# A minibinder against a bacterial GIY-YIG domain-containing protein

The binder covers an exposed, tyrosine-rich strand and its surroundings on the target, a bacterial GIY-YIG domain-containing protein. Its own third strand pairs with this edge, backbone to backbone. Every structure and binding effect here is computed, not measured.

Target: MKFYYVYILKSLNNNFIYTGFTENVSKRLQQHNSKEEFSTKPYAPFDLIHYEAYRNQKDAKRREKYFKTTKGKTTLRTMLKEFLAKDT

Starting binder: MKKLYKMLIFDKDGNIVDVYVSLKPLTPKFVEKYAPNAARIIVRSVEGSKSELKKILKELFEKVKKLAKKLGFKFDEENFKKVMKELEQ

Structure prediction before any mutation:
Amino acid sequence: MKFYYVYILKSLNNNFIYTGFTENVSKRLQQHNSKEEFSTKPYAPFDLIHYEAYRNQKDAKRREKYFKTTKGKTTLRTMLKEFLAKDT
Amino acid sequence: MKKLYKMLIFDKDGNIVDVYVSLKPLTPKFVEKYAPNAARIIVRSVEGSKSELKKILKELFEKVKKLAKKLGFKFDEENFKKVMKELEQ
Repeated sequence: MKFYYVYILKSLNNNFIYTGFTENVSKRLQQHNSKEEFSTKPYAPFDLIHYEAYRNQKDAKRREKYFKTTKGKTTLRTMLKEFLAKDT
Repeated sequence: MKKLYKMLIFDKDGNIVDVYVSLKPLTPKFVEKYAPNAARIIVRSVEGSKSELKKILKELFEKVKKLAKKLGFKFDEENFKKVMKELEQ
């Protein structure tokens, strides 16, 4: 049984939010937190604060693309408002 | 501070068919085993004090009960109550 994942990472050290796609969320989170990912390395470590699992890969990719738009980022901020407001 | 994890489960028609909560991380392995026939699953966490999480969980429980009655789905009410008791420790 296979799911495709869209995931949202929050940096533990600042207000940086990362949106990604993967078939293996646990492995991908470990890669980010081991600083193996160049684009996120300066902001590690991360907390996995939200993920969505889709049976259909195309739906997951469409959702990832949406979260990366201006409107999608606003949606993420609203969904995660309490979590993001606690950045100290 | 503690985390509360929430899982929303949807069928192929986009209808919500279950809601589950936990104080332990909802890993992909657990989620895939729990809802093997789901078309979409959403997992979120929220962090707060025990009192904040208890309030959130009570409000969620009442909302989910109303939604379950309106839409005709069932959810694990005993697990909600168990998690509420765990927050009191």

Each round mutates the reference, the best binder so far.

## Round 1

Problem: Does threonine in place of Ala35 leave binding unchanged?

Solution: No, predicted binding goes down. Either loop residue only grazes target Phe3 and Arg55, so the contacts do not explain the loss.

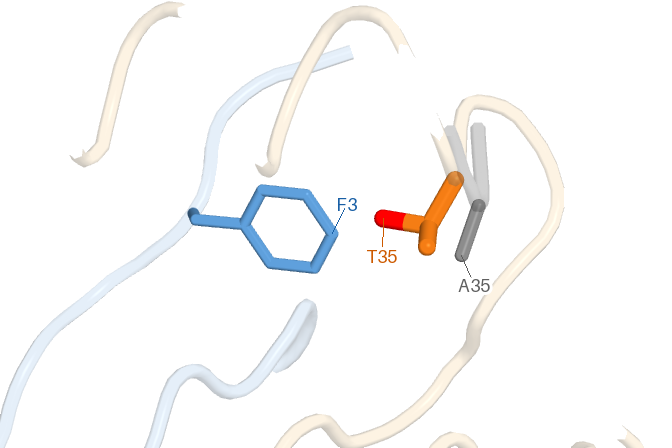
Threonine (orange) in place of Ala35 (gray), with target Phe3 (blue). Here and below, any dashes link polar atoms that lie close in one sampled model; some don't hold up in repeat predictions, and the text doesn't count them.

## Round 2

Problem: With asparagine in place of Lys3 and leucine in place of Val43, is binding tighter?

Solution: No; predicted binding is far weaker. In the reference, Lys3 forms a salt bridge with target Asp47, and Val43 pairs with target Tyr51. The variant cannot be placed reliably, and neither mutation can be blamed alone.

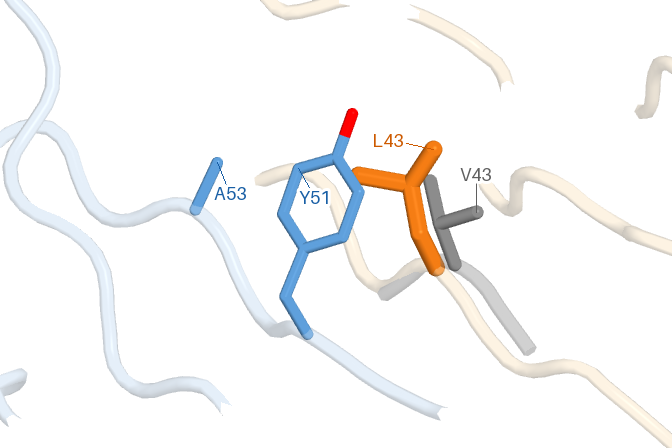
Leucine in place of Val43, with target Tyr51 and Ala53.

## Round 3

Problem: Suppose the binder has threonine in place of Lys3 and glycine in place of Ala39. Is it a poorer binder?

Solution: Yes, it is predicted to be poorer. Thr3 loses the salt bridge to target Asp47, and the flexible Gly39 loses backbone pairing with target Arg55. Either loss could matter.

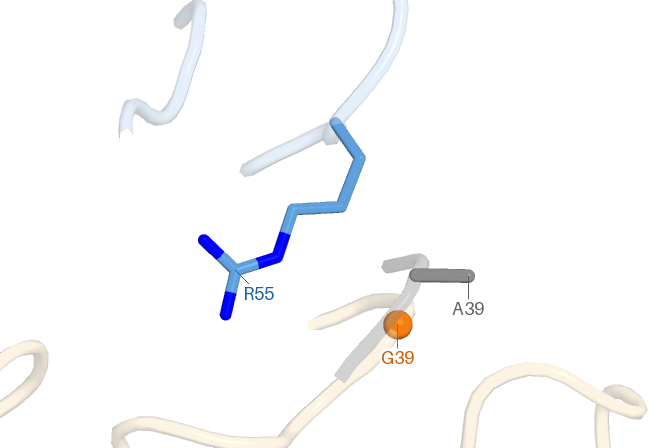
Glycine in place of Ala39, with target Arg55.

## Round 4

Problem: Does phenylalanine in place of Val43 leave binding unchanged?

Solution: No, computed binding drops. This third-strand residue still pairs with target Tyr51 and now reaches Ala53. Binder Pro28, however, leaves target Val25, and binder Glu32 trades its hydrogen bond to target Tyr5 for a salt bridge with Arg55. The ring may displace the binder's first helix.

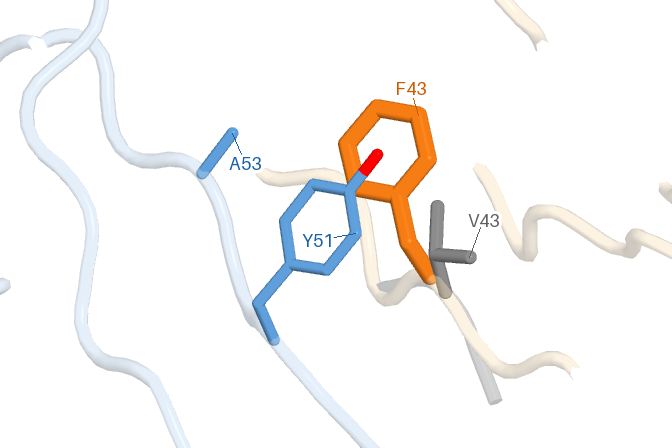
Phenylalanine in place of Val43, with target Tyr51 and Ala53.

## Round 5

Problem: Does asparagine in place of Arg44 make binding tighter?

Solution: No, predicted binding is essentially unchanged, and the reference stays. The shorter side chain still rests against target His50 but loses Met79, suggesting that arginine's reach is dispensable.

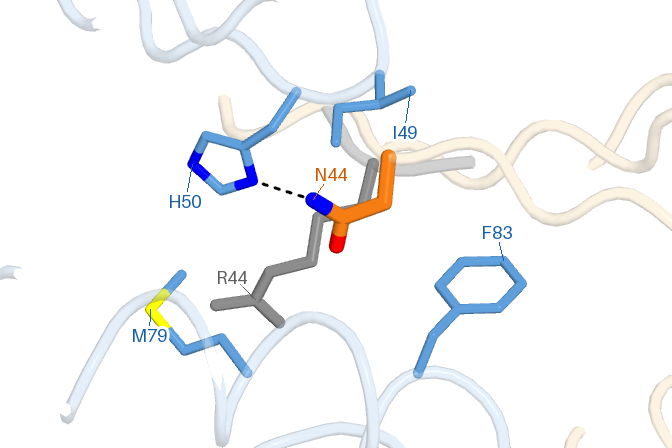
Asparagine in place of Arg44, with target His50 and Met79.

## Round 6

Problem: Suppose phenylalanine stands in place of Ile41. Does the binder become poorer?

Solution: No, it is modelled as about equally good, and the reference stays. The ring adds packing against target Tyr51 and Ala53 to that against Phe3. Nearby losses may offset this: binder Ala39 stops pairing with target Arg55, and binder Arg40 loses its bonds to target Glu52 and Tyr54.

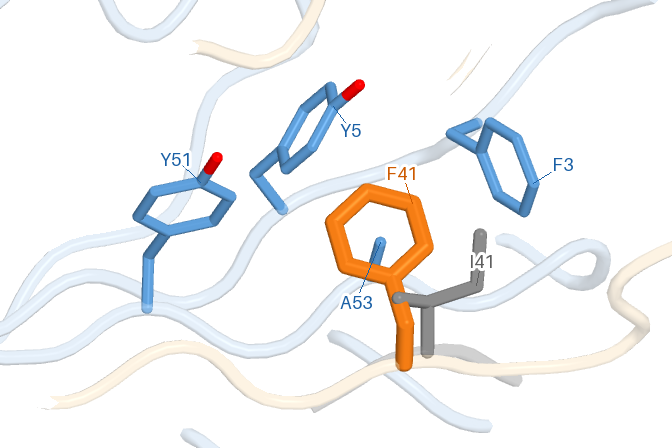
Phenylalanine in place of Ile41, with target Phe3, Tyr51 and Ala53.

## Round 7

Problem: Do lysine in place of Leu26 and alanine in place of Arg44 leave binding unchanged?

Solution: No, predicted binding falls. Loop residue 26 keeps its backbone hydrogen bond to target Tyr51, which binder Val31 now also touches. Ala44 exchanges target His50 and Met79 for Phe83. Losing His50 may hurt, but the mutations' effects cannot be separated.

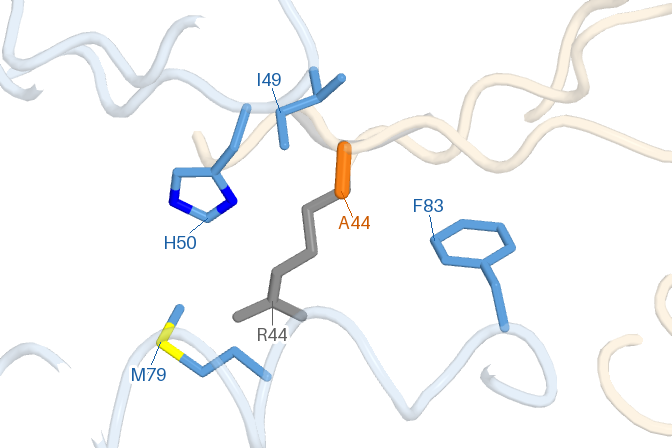
Alanine in place of Arg44, with target His50, Met79 and Phe83.

## Round 8

Problem: Does the variant with lysine in place of Val46 bind more tightly than the reference?

Solution: Yes, it is predicted to bind more tightly, and becomes the reference. Valine makes no lasting contact from this third-strand position, whereas lysine lies against target Phe83. Its long hydrocarbon stem probably supplies the reach to that ring.

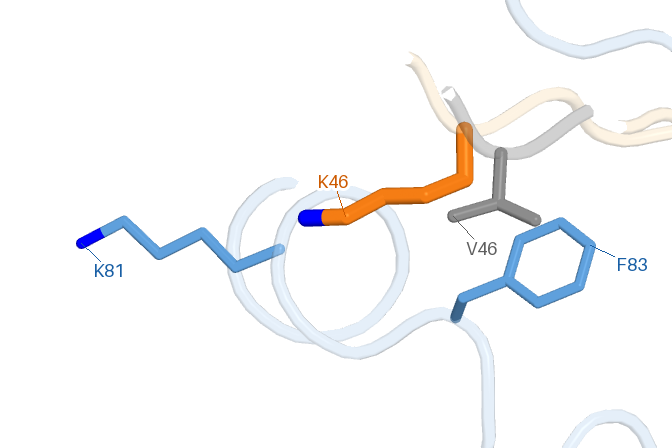
Lysine in place of Val46, with target Lys81 and Phe83.

## Round 9

Problem: Suppose this new reference has phenylalanine in place of Val43. Is it a poorer binder?

Solution: Yes, a far poorer one in the prediction. Pairing with target Tyr51 survives, but binder Pro28 loses target Val25 and Tyr51, and binder Glu32 again swaps target Tyr5 for Arg55. As in round 4, bulk here seems to unseat the first helix.

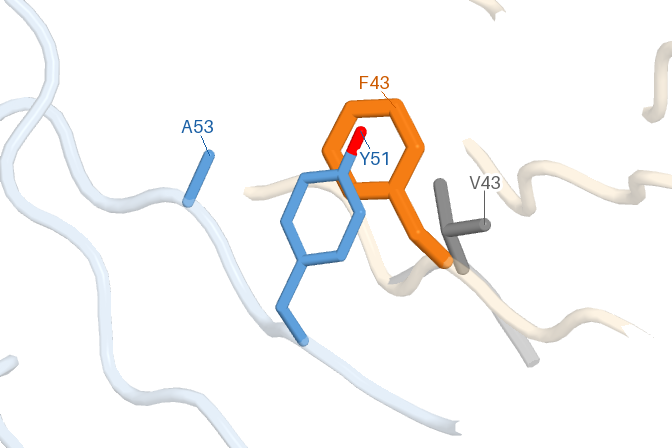
Phenylalanine in place of Val43, with target Tyr51 and Ala53.

## Round 10

Problem: Does tryptophan in place of Lys6 leave binding unchanged?

Solution: No, computed binding falls sharply. Both first-strand residues touch target Phe83 and hydrogen-bond to its backbone, but neutral tryptophan cannot keep the salt bridge to target Asp87. Binder Leu4, Arg44 and Glu59 also lose contacts with target Phe83, Asp87 and Leu84, respectively, perhaps through crowding.

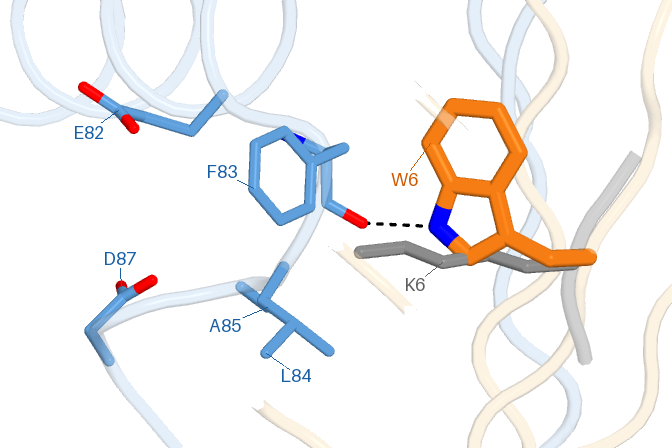
Tryptophan in place of Lys6, with target Phe83, Leu84 and Asp87.

## Round 11

Problem: With lysine in place of Ile42 and tryptophan in place of Lys46, is binding tighter?

Solution: No; predicted binding is much weaker. The reference sets Ile42 against target Glu52 and Asp87, and Lys46 against target Phe83. The variant has no dependable bound arrangement, so contacts cannot explain the loss.

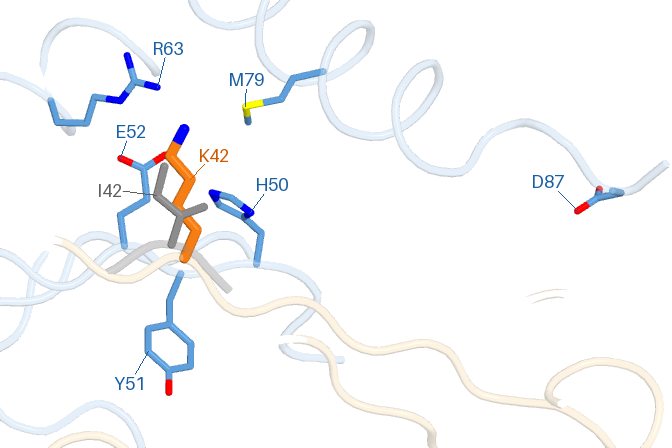
Lysine in place of Ile42, with target Glu52, Arg63 and Asp87.

## Round 12

Problem: Suppose asparagine stands in place of Glu32. Does the binder become poorer?

Solution: Yes, it is expected to bind less well. This first-helix residue still touches target Phe3 but loses its hydrogen bond to Tyr5, plausibly because asparagine is shorter and uncharged. Binder Pro28 also leaves target Tyr51.

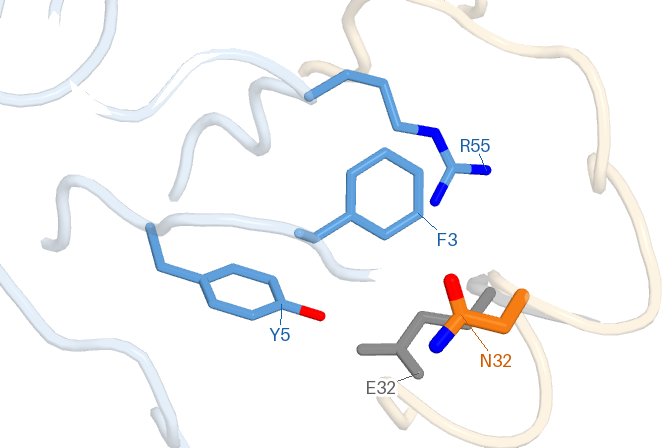
Asparagine in place of Glu32, with target Phe3 and Tyr5.

## Round 13

Problem: Does tryptophan in place of Arg44 leave binding unchanged?

Solution: No, predicted binding drops steeply. Tryptophan gains a hydrogen bond to target His50 and packing against Phe83, but gives up the target's Leu80, Phe83 backbone and Asp87. Binder Glu59 also loses target Leu84. Since neutral asparagine is tolerated here, bulk is a likelier cause than lost charge.

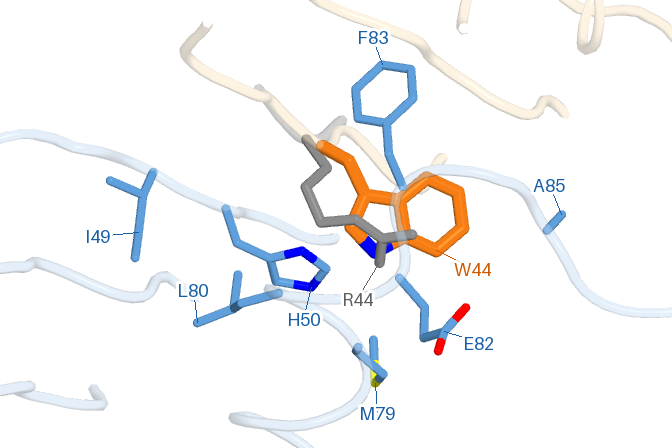
Tryptophan in place of Arg44, with target His50, Met79 and Phe83.

## Round 14

Problem: Does threonine in place of Ser45 make binding tighter?

Solution: No; modelled binding is weaker. Backbone pairing with target Ile49 persists, but binder Leu4 and Lys6 stop packing against target Phe83, and binder Pro28 leaves target Tyr51. The added methyl group may shift how the binder sits.

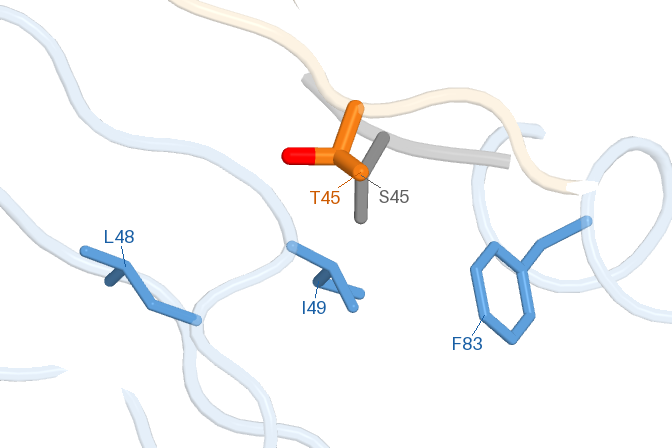
Threonine in place of Ser45, with target Leu48, Ile49 and Phe83.

## Round 15

Problem: Suppose the binder has arginine in place of Lys3 and valine in place of Leu4. Is it a poorer binder?

Solution: Yes, it is predicted to be poorer. Arg3 preserves the salt bridge to target Asp47, while the shorter Val4 scarcely reaches target Phe83. Lost packing is a plausible cause, though neither mutation is tested alone.

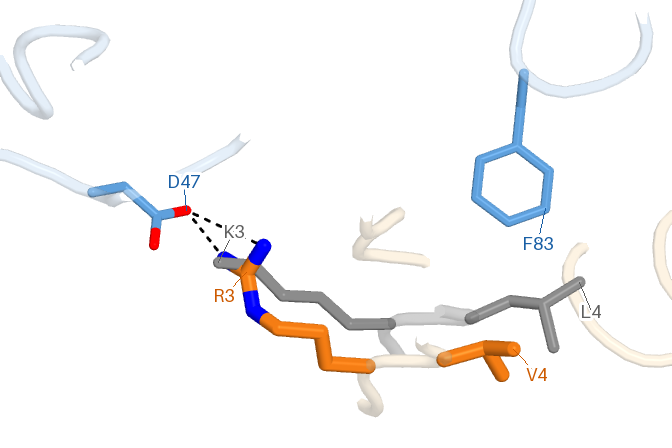
Arginine in place of Lys3 and valine in place of Leu4, with target Asp47 and Phe83.

## Round 16

Problem: Do valine in place of Ile42 and lysine in place of Glu59 leave binding unchanged?

Solution: No, predicted binding goes up, and both mutations enter the reference. Val42 keeps target Glu52 but loses Asp87. In the second helix, Lys59 touches target Leu84 as glutamate does, while elsewhere binder Pro28 leaves target Tyr51. These contacts neither explain the gain nor single out a mutation.

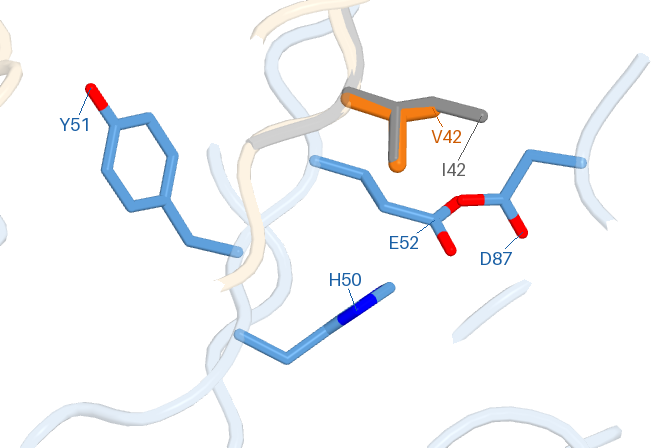
Valine in place of Ile42, with target Glu52 and Asp87.

## Round 17

Problem: Does the variant with threonine in place of Arg44 bind more tightly than the reference?

Solution: Yes, computed binding is tighter, and the mutation is kept. Threonine retains the hydrogen bond to target His50 and exchanges target Met79, Leu80 and Asp87 for Phe83. Binder Val43 gains a backbone hydrogen bond to target His50, and binder Pro28 regains target Tyr51, although binder Lys6 and Ala39 lose their bonds to target Asp87 and Arg55. A small, strand-favoring residue may let the paired strands settle together.

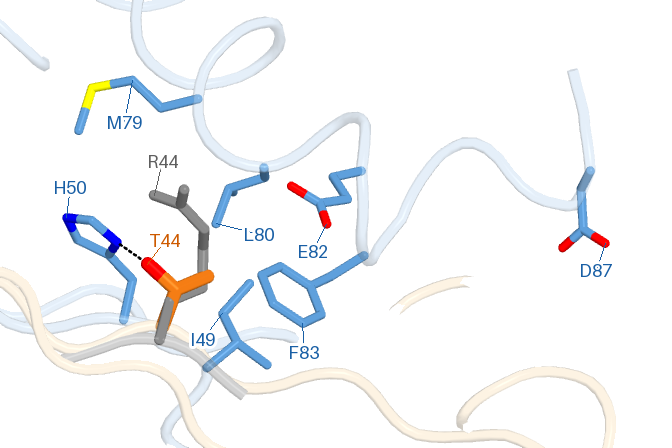
Threonine in place of Arg44, with target His50, Met79 and Phe83.

## What this target wants

The best design has valine in place of Ile42, threonine in place of Arg44, and lysine in place of both Val46 and Glu59. It is predicted to bind far better than the start.

Final binder: MKKLYKMLIFDKDGNIVDVYVSLKPLTPKFVEKYAPNAARIVVTSKEGSKSELKKILKKLFEKVKKLAKKLGFKFDEENFKKVMKELEQ

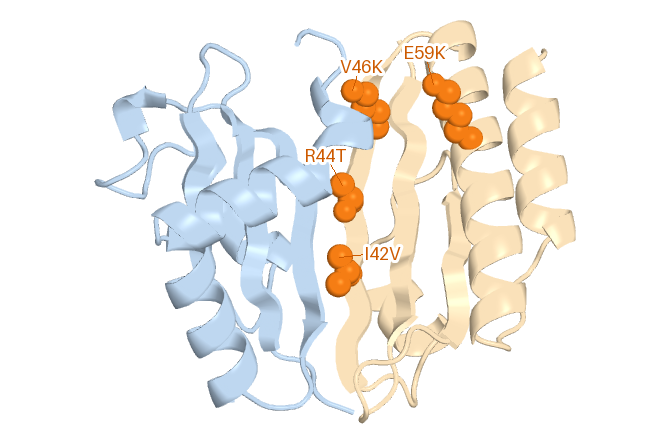
The final complex, with the target pale blue, the binder pale orange and the mutated side chains as orange spheres.

The predictions favor a third strand whose Ile41, Val43 and Ser45 pair with the backbone of target Ala53, Tyr51 and Ile49. Along it they prefer compact valine at 43, serine at 45, and a small hydrogen-bonding residue at 44 facing target His50. Binder Val42 and Lys59 are supported only as a pair.

Around the strand, they favor enough side-chain length at binder positions 4, 6 and 46 to reach target Phe83, and probably a positive charge at 3 for target Asp47. The first helix fares best with Pro28 against target Val25 and Glu32 bonded to target Tyr5. The clearest things to avoid are large aromatic side chains at binder positions 6, 43 and 44, which keep local contacts but cost others across the predicted interface.